An arginine projects from a helix of bacterial arsenate reductase, offering both a positive charge and a long aliphatic stem beside a patch of nonpolar side chains bordered by acidic ones. This surface is the target of a helical minibinder of 71 residues. All structures and effects on binding described here come from computational prediction, with no measurement at the bench.

Target sequence: MKVLKLFGITSCDSCKSAQRWLEEHDIEYQFHDLRQDGLEVQMLERWSDNLGWEKLLNKRSLTWRRIPEMDRENLTKARAIALMLENSTLVKRPVLERGKFTGVGFSADGYARVFKKDGR

Starting binder sequence: SAEKRRRRFKRAQFELLWAIDDPKVTVEELEQILQKIARMQKEYADNPKFSRALRAVRGYAERELAARKAQ

The two are predicted to dock like this:
Amino acid sequence: MKVLKLFGITSCDSCKSAQRWLEEHDIEYQFHDLRQDGLEVQMLERWSDNLGWEKLLNKRSLTWRRIPEMDRENLTKARAIALMLENSTLVKRPVLERGKFTGVGFSADGYARVFKKDGR
Amino acid sequence: SAEKRRRRFKRAQFELLWAIDDPKVTVEELEQILQKIARMQKEYADNPKFSRALRAVRGYAERELAARKAQ
Repeated sequence: MKVLKLFGITSCDSCKSAQRWLEEHDIEYQFHDLRQDGLEVQMLERWSDNLGWEKLLNKRSLTWRRIPEMDRENLTKARAIALMLENSTLVKRPVLERGKFTGVGFSADGYARVFKKDGR
Repeated sequence: SAEKRRRRFKRAQFELLWAIDDPKVTVEELEQILQKIARMQKEYADNPKFSRALRAVRGYAERELAARKAQ
């Protein structure tokens, strides 16, 4: 049985909402705190392969605005991963993962579709 | 110190990832990058987290090198 994993930061409102939704629906999951447990290259590589690095990137963060425009132009997968590793706030939260499925952010409707389609 | 060692690793990791996807990167430069990764794999062999990261970075460099040699 593939383990459901939720990656985020405990103080993040979207992450709290996702955890509450999963718990209210009696769905077991492992929580990975990106600040305490870490953010690693292989995580970002896996999520980028399954979802797309462009969808992972949080361009609304203050950190994004402070990156020189030259470095933001012509981004590639490896360079986006490098930036997200350096500054974890550039990763959209939470990341939901089970097997090859990867999703970012939280909405009750979105999660309902994911788990209803899965038969669980 | 362990903190200084971690910061040195993270800076090198960033620089490697940044260089691998440079649109002007040459075969020779990618080969030099792979040599540096091999040295870092030896230097950080005692750290499983850094070793996992270096395997991923090596994979990126190897894929890019193969793609450029096929051109």

In the starting model, that arginine, target Arg79, meets binder Trp18 and Asp22. The binder's first helix lies mainly along the target stretch from Thr76 to Glu86, while its third helix reaches target Glu40, Val41 and Glu45. Each candidate carries one change and is compared with the parent, meaning the best design up to that point.

The change p.Phe14Leu replaces a ring in the binder's first helix that rests against target Ala82, Leu83 and Glu86. It is predicted to destabilize the complex greatly. No reliable binding arrangement emerges, perhaps because leucine, though still nonpolar, covers too little of this patch.

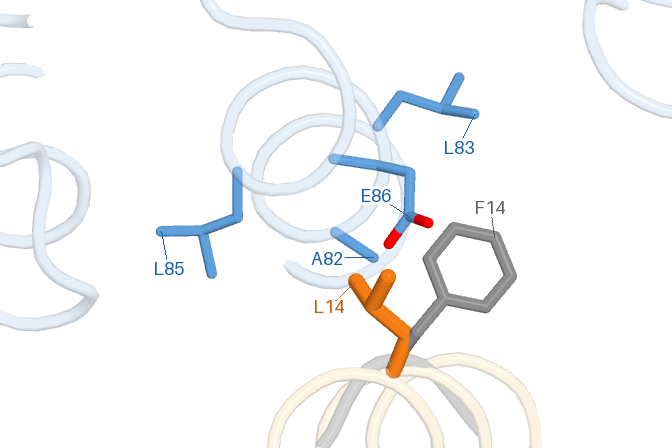
Binder p.Phe14Leu overlaid on the parent's pose near target Ala82, Leu83 and Glu86, with the old side chain gray, the new one orange and target residues blue. Each close-up shows one of several predicted models, with close polar atoms joined by dashes; only those that persist from model to model count as bonds in the text.

In the third helix, p.Ala56Glu puts an acid in place of a methyl group touching target Val41. The modelled interaction gets much weaker, and the binder's placement becomes uncertain. A negative charge is probably unwelcome next to nonpolar Val41 and the target's own Glu45.

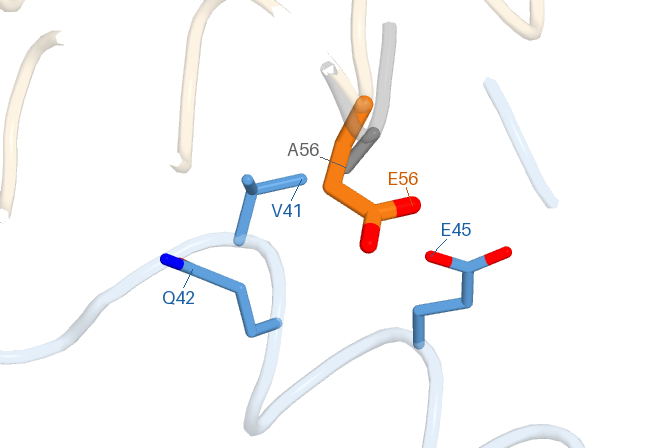
Binder p.Ala56Glu with target Val41, Gln42 and Glu45.

With p.Asp22Trp, the loop after the first helix gives up the aspartate that forms a salt bridge to target Arg79. The prediction is a less stable complex. No dependable contacts can be assigned to the tryptophan, but losing the charge pair is a plausible cause.

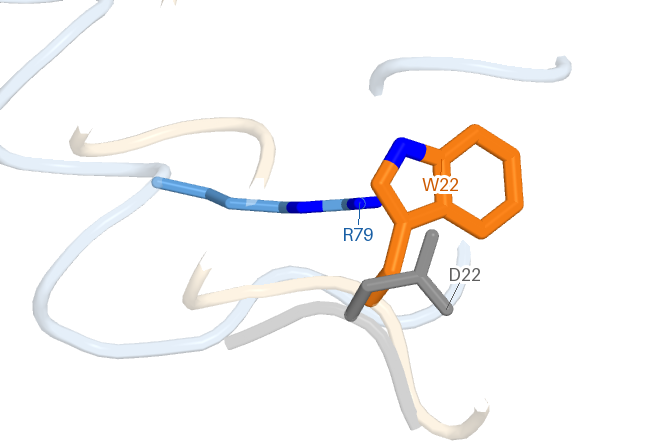
Binder p.Asp22Trp overlaid on the parent's pose beside target Arg79.

Binder Gln13, in the first helix, lies against target Val41, and p.Gln13Phe makes it aromatic. This candidate has a far weaker modelled interaction and does not dock convincingly. The rigid ring may fit poorly where a flexible glutamine can adjust.

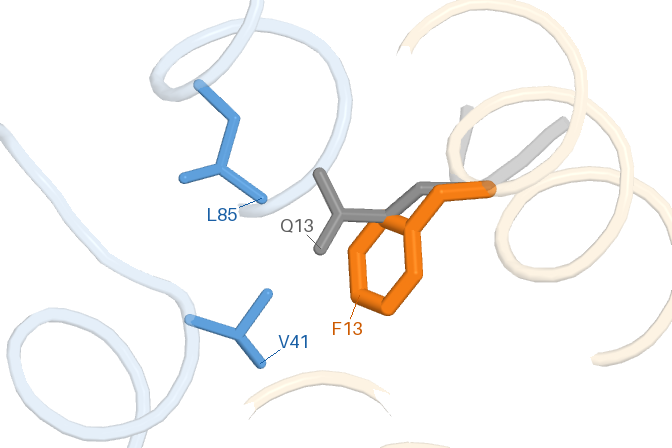
Binder p.Gln13Phe overlaid on the parent's pose near target Val41 and Leu85.

One turn along, p.Leu17Tyr enlarges the residue that sits on target Ala82. Strong destabilization is predicted, with no trustworthy position for the binder. The space over that alanine is likely too tight for a long ring with a polar tip.

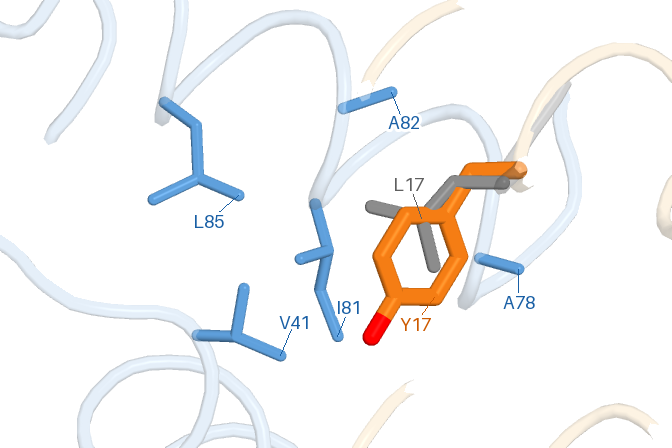
Binder p.Leu17Tyr overlaid on the parent's pose among target Val41, Ala78, Ile81, Ala82 and Leu85.

The change p.Ala56Thr adds a methyl and a hydroxyl to the binder alanine facing target Val41. It is predicted to stabilize the complex greatly, and this candidate becomes the parent. Thr56 touches both Val41 and Glu45 of the target, while binder Gln13 moves from target Val41 to Leu85. A short, branched side chain seems to fill the space without the length or charge of glutamate.

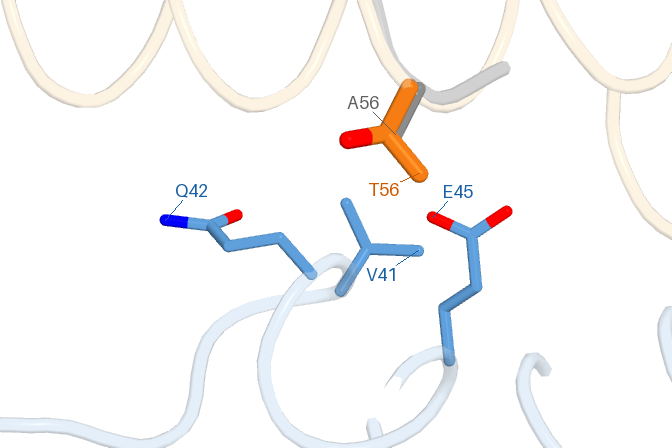
Binder p.Ala56Thr with target Val41, Gln42 and Glu45.

Binder Trp18, in the first helix, contacts target Asp71, Arg79 and Leu83 and makes a backbone hydrogen bond to Arg79; p.Trp18Phe gives it a smaller ring. The modelled interaction becomes much weaker, and the docking is unreliable. Aromatic character alone apparently cannot stand in for the broad indole surface.

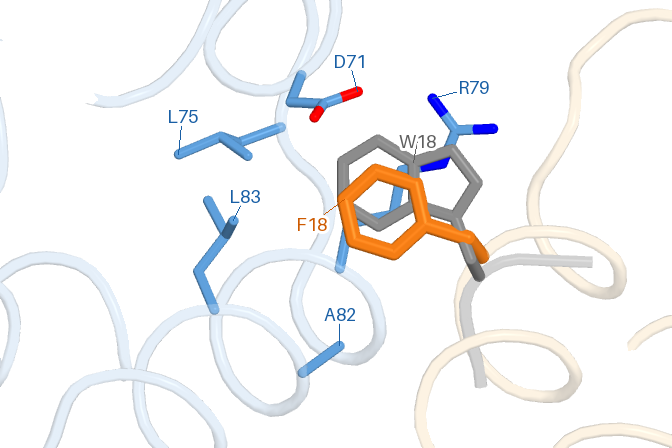
Binder p.Trp18Phe with target Asp71, Leu75, Arg79, Ala82 and Leu83.

In the third helix, p.Arg63Gln neutralizes the binder's salt-bridge partner for target Glu45. The complex is predicted to lose stability. Gln63 finds no lasting contact, and binder Tyr60 loses touch with target Ala78. Glutamine presumably lacks both the reach and the charge to hold the glutamate.

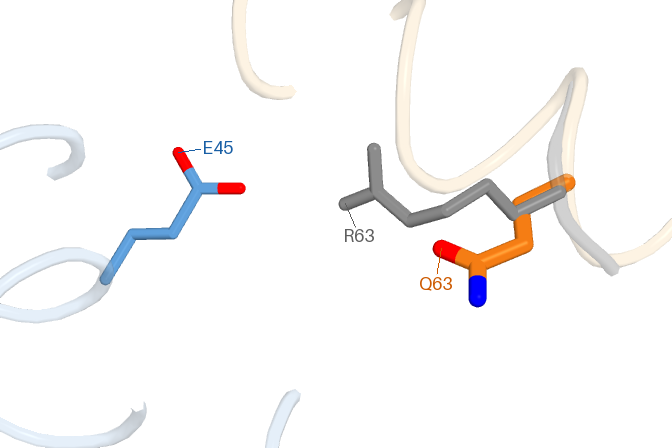
Binder p.Arg63Gln with target Glu45.

The change p.Trp18Leu puts an aliphatic side chain where the indole meets target Asp71, Arg79 and Leu83. A large loss of stability is predicted, and the model cannot place the binder with confidence. Like phenylalanine, leucine is probably too small to span those residues.

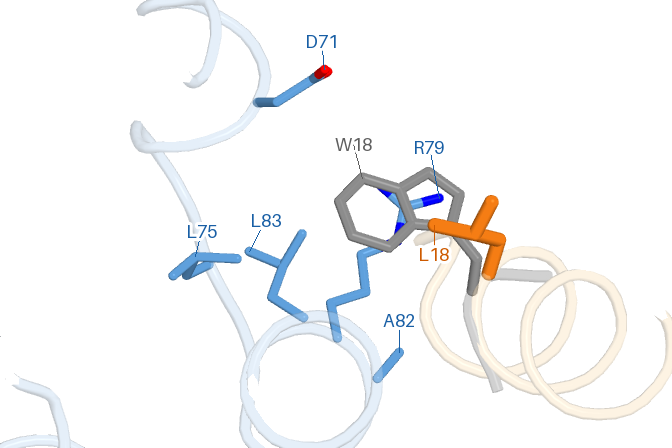
Binder p.Trp18Leu overlaid on the parent's pose near target Asp71, Arg79 and Leu83.

Binder Ala53, in the third helix, only grazes target Val41 and Gln42, and p.Ala53Met lengthens it. The modelled interaction weakens sharply. Met53 does lie against target Glu40 and Val41, so the contacts alone do not explain the loss.

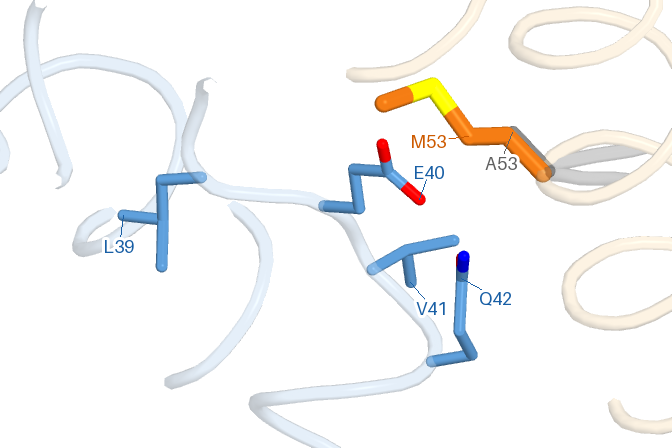
Binder p.Ala53Met with target Leu39, Glu40, Val41 and Gln42.

With p.Trp18Asp, a small acid replaces the indole lying across target Asp71, Arg79 and Leu83. This is predicted to destabilize the complex, though less than phenylalanine or leucine does. Asp18 forms a salt bridge with target Arg79, and the binder shifts. Its Arg6 pairs with target Asp71, while its Lys10 and Gln13 reach target Glu86 through a salt bridge and a hydrogen bond, respectively. Meanwhile binder Gln13 leaves target Leu85, and binder Phe14 leaves target Ala82 and Glu86. The new polar contacts appear to repay only part of the lost packing.

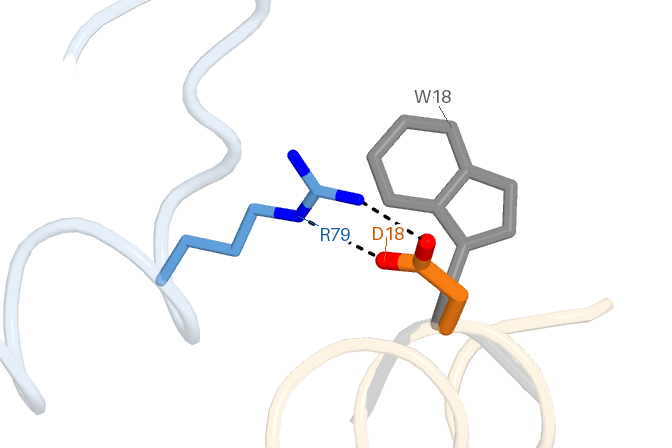
Binder p.Trp18Asp beside target Arg79, with the parent overlaid on the new pose.

The change p.Ala53Trp brings the largest side chain to the binder position that lightly brushes target Val41 and Gln42. The predicted complex is far less stable and has no well-defined arrangement. Together with the methionine result, this suggests there is little room here.

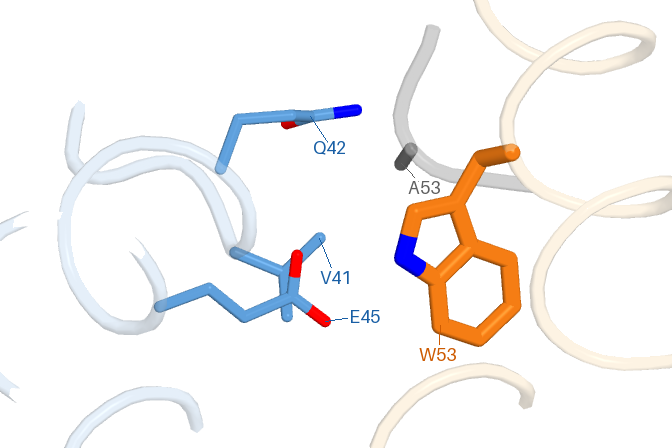
Binder p.Ala53Trp with target Val41, Gln42 and Glu45.

Binder Tyr60, in the third helix, touches target Glu45, Lys77, Ala78 and Ile81, and p.Tyr60Leu trims it. The modelled interaction gets stronger, so the change joins Thr56 in the parent. Leu60 keeps only the Glu45 contact, but binder Leu17 now reaches target Val41 and Ala78, and binder Asp21 gains a hydrogen bond to the backbone of target Lys77. Removing the ring may let the first helix seat better.

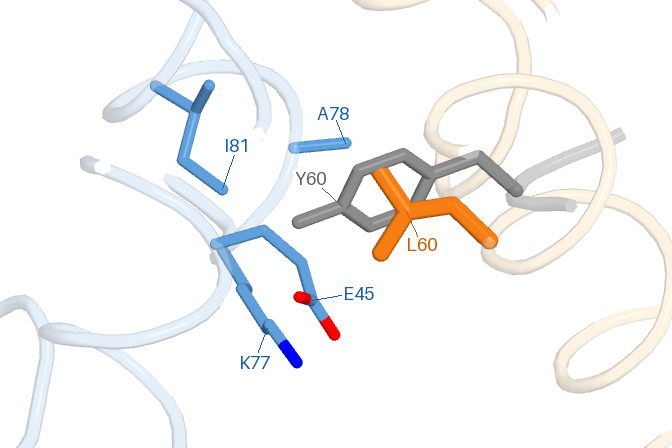
Binder p.Tyr60Leu with target Glu45, Lys77, Ala78 and Ile81.

On this parent, p.Leu17Tyr replaces a leucine that contacts target Val41, Ala78 and Ala82. It is again predicted to destabilize the complex severely, leaving the binding geometry unresolved. Even with a smaller neighbour at binder position 60, tyrosine seems too bulky or too polar.

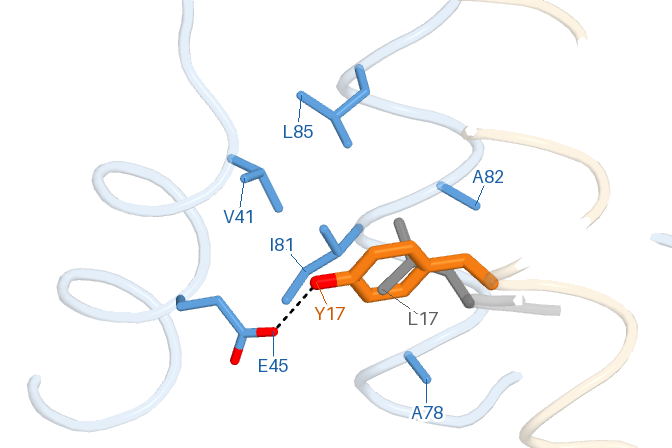
Binder p.Leu17Tyr with target Val41, Glu45, Ala78, Ile81, Ala82 and Leu85.

The change p.Thr56Asn substitutes an amide for the binder threonine, which in this parent meets target Val41, Gln42 and Glu45. A much weaker modelled interaction results, without a credible docked position. Asparagine is similar in size but more polar, and probably lacks the methyl surface that alanine and threonine both offer to Val41.

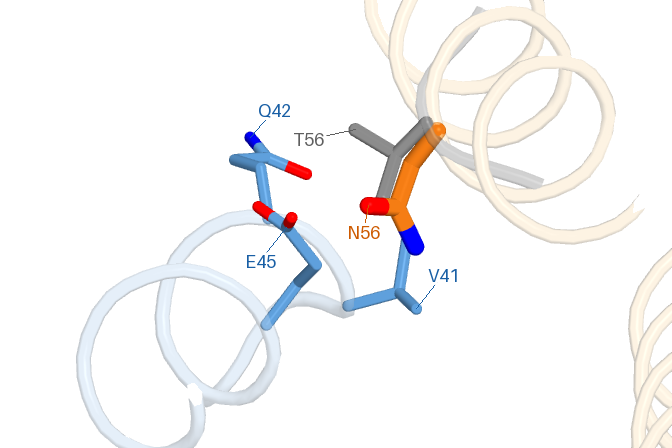
Binder p.Thr56Asn overlaid on the parent's pose near target Val41, Gln42 and Glu45.

At the end of the first helix, p.Asp21Gly removes a side chain that touches target Thr76 and Ala78 and hydrogen bonds to Thr76 and to the backbone of Lys77 and Ala78. The change is predicted to stabilize the complex and is carried forward. Gly21 hydrogen bonds to target Thr76 through its own backbone, binder Ile20 meets target Ala78, and binder Asp22 adds packing against Arg79. In exchange, binder Phe14 loses target Leu83, and binder Leu17 loses Val41 and Ala78. Glycine may allow this helix end a closer approach, although the mixed gains and losses leave the cause uncertain.

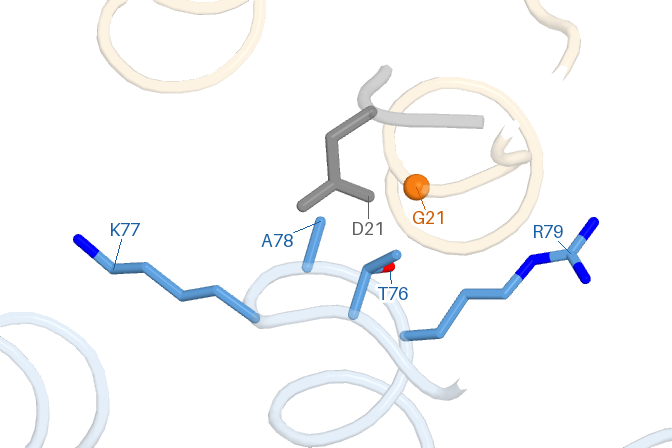
Binder p.Asp21Gly with target Thr76, Lys77, Ala78 and Arg79.

The best design of the series combines p.Asp21Gly, p.Ala56Thr and p.Tyr60Leu. Its interface is modelled with confidence, and its predicted interaction is much stronger than that of the starting binder.

Final binder sequence: SAEKRRRRFKRAQFELLWAIGDPKVTVEELEQILQKIARMQKEYADNPKFSRALRTVRGLAERELAARKAQ

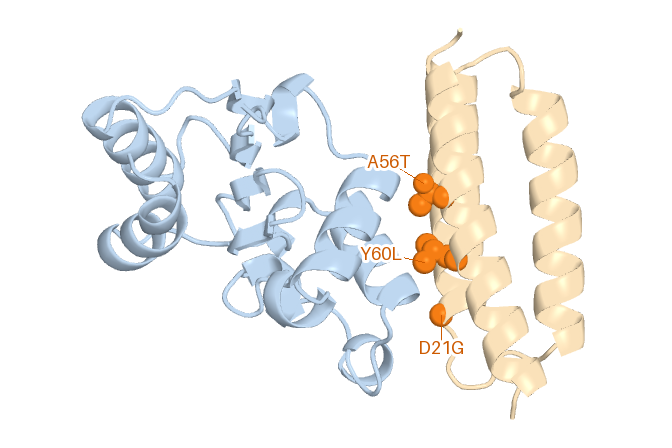
The whole final complex, with the target pale blue, the binder pale orange and the side chains that differ from the start as orange spheres.

Against this target, the predictions favor a closely fitted nonpolar face on the binder's first helix: a broad indole at position 18 across target Asp71, Arg79 and Leu83, a phenyl ring at 14 against Ala82 and Glu86, and leucine at 17 over Ala82. On the third helix they favor compact side chains, with alanine at 53, threonine at 56 against target Val41, and leucine at 60 beside target Glu45. Glycine is preferred to aspartate at 21, next to target Thr76. Complementary charges surround this core, with binder Asp22 paired to target Arg79 and binder Arg63 to target Glu45. Binder Arg52 also pairs with target Glu40, though no candidate tests it.

The predictions argue against shrinking the rings at binder positions 14 and 18, adding bulk at 13, 17 or 53, placing an acid or amide at 56, and giving up the salt bridges at 22 and 63. They also suggest judging a side chain by the fit of the whole interface, since at positions 21 and 60 a smaller residue with fewer contacts of its own gives the stronger modelled interaction.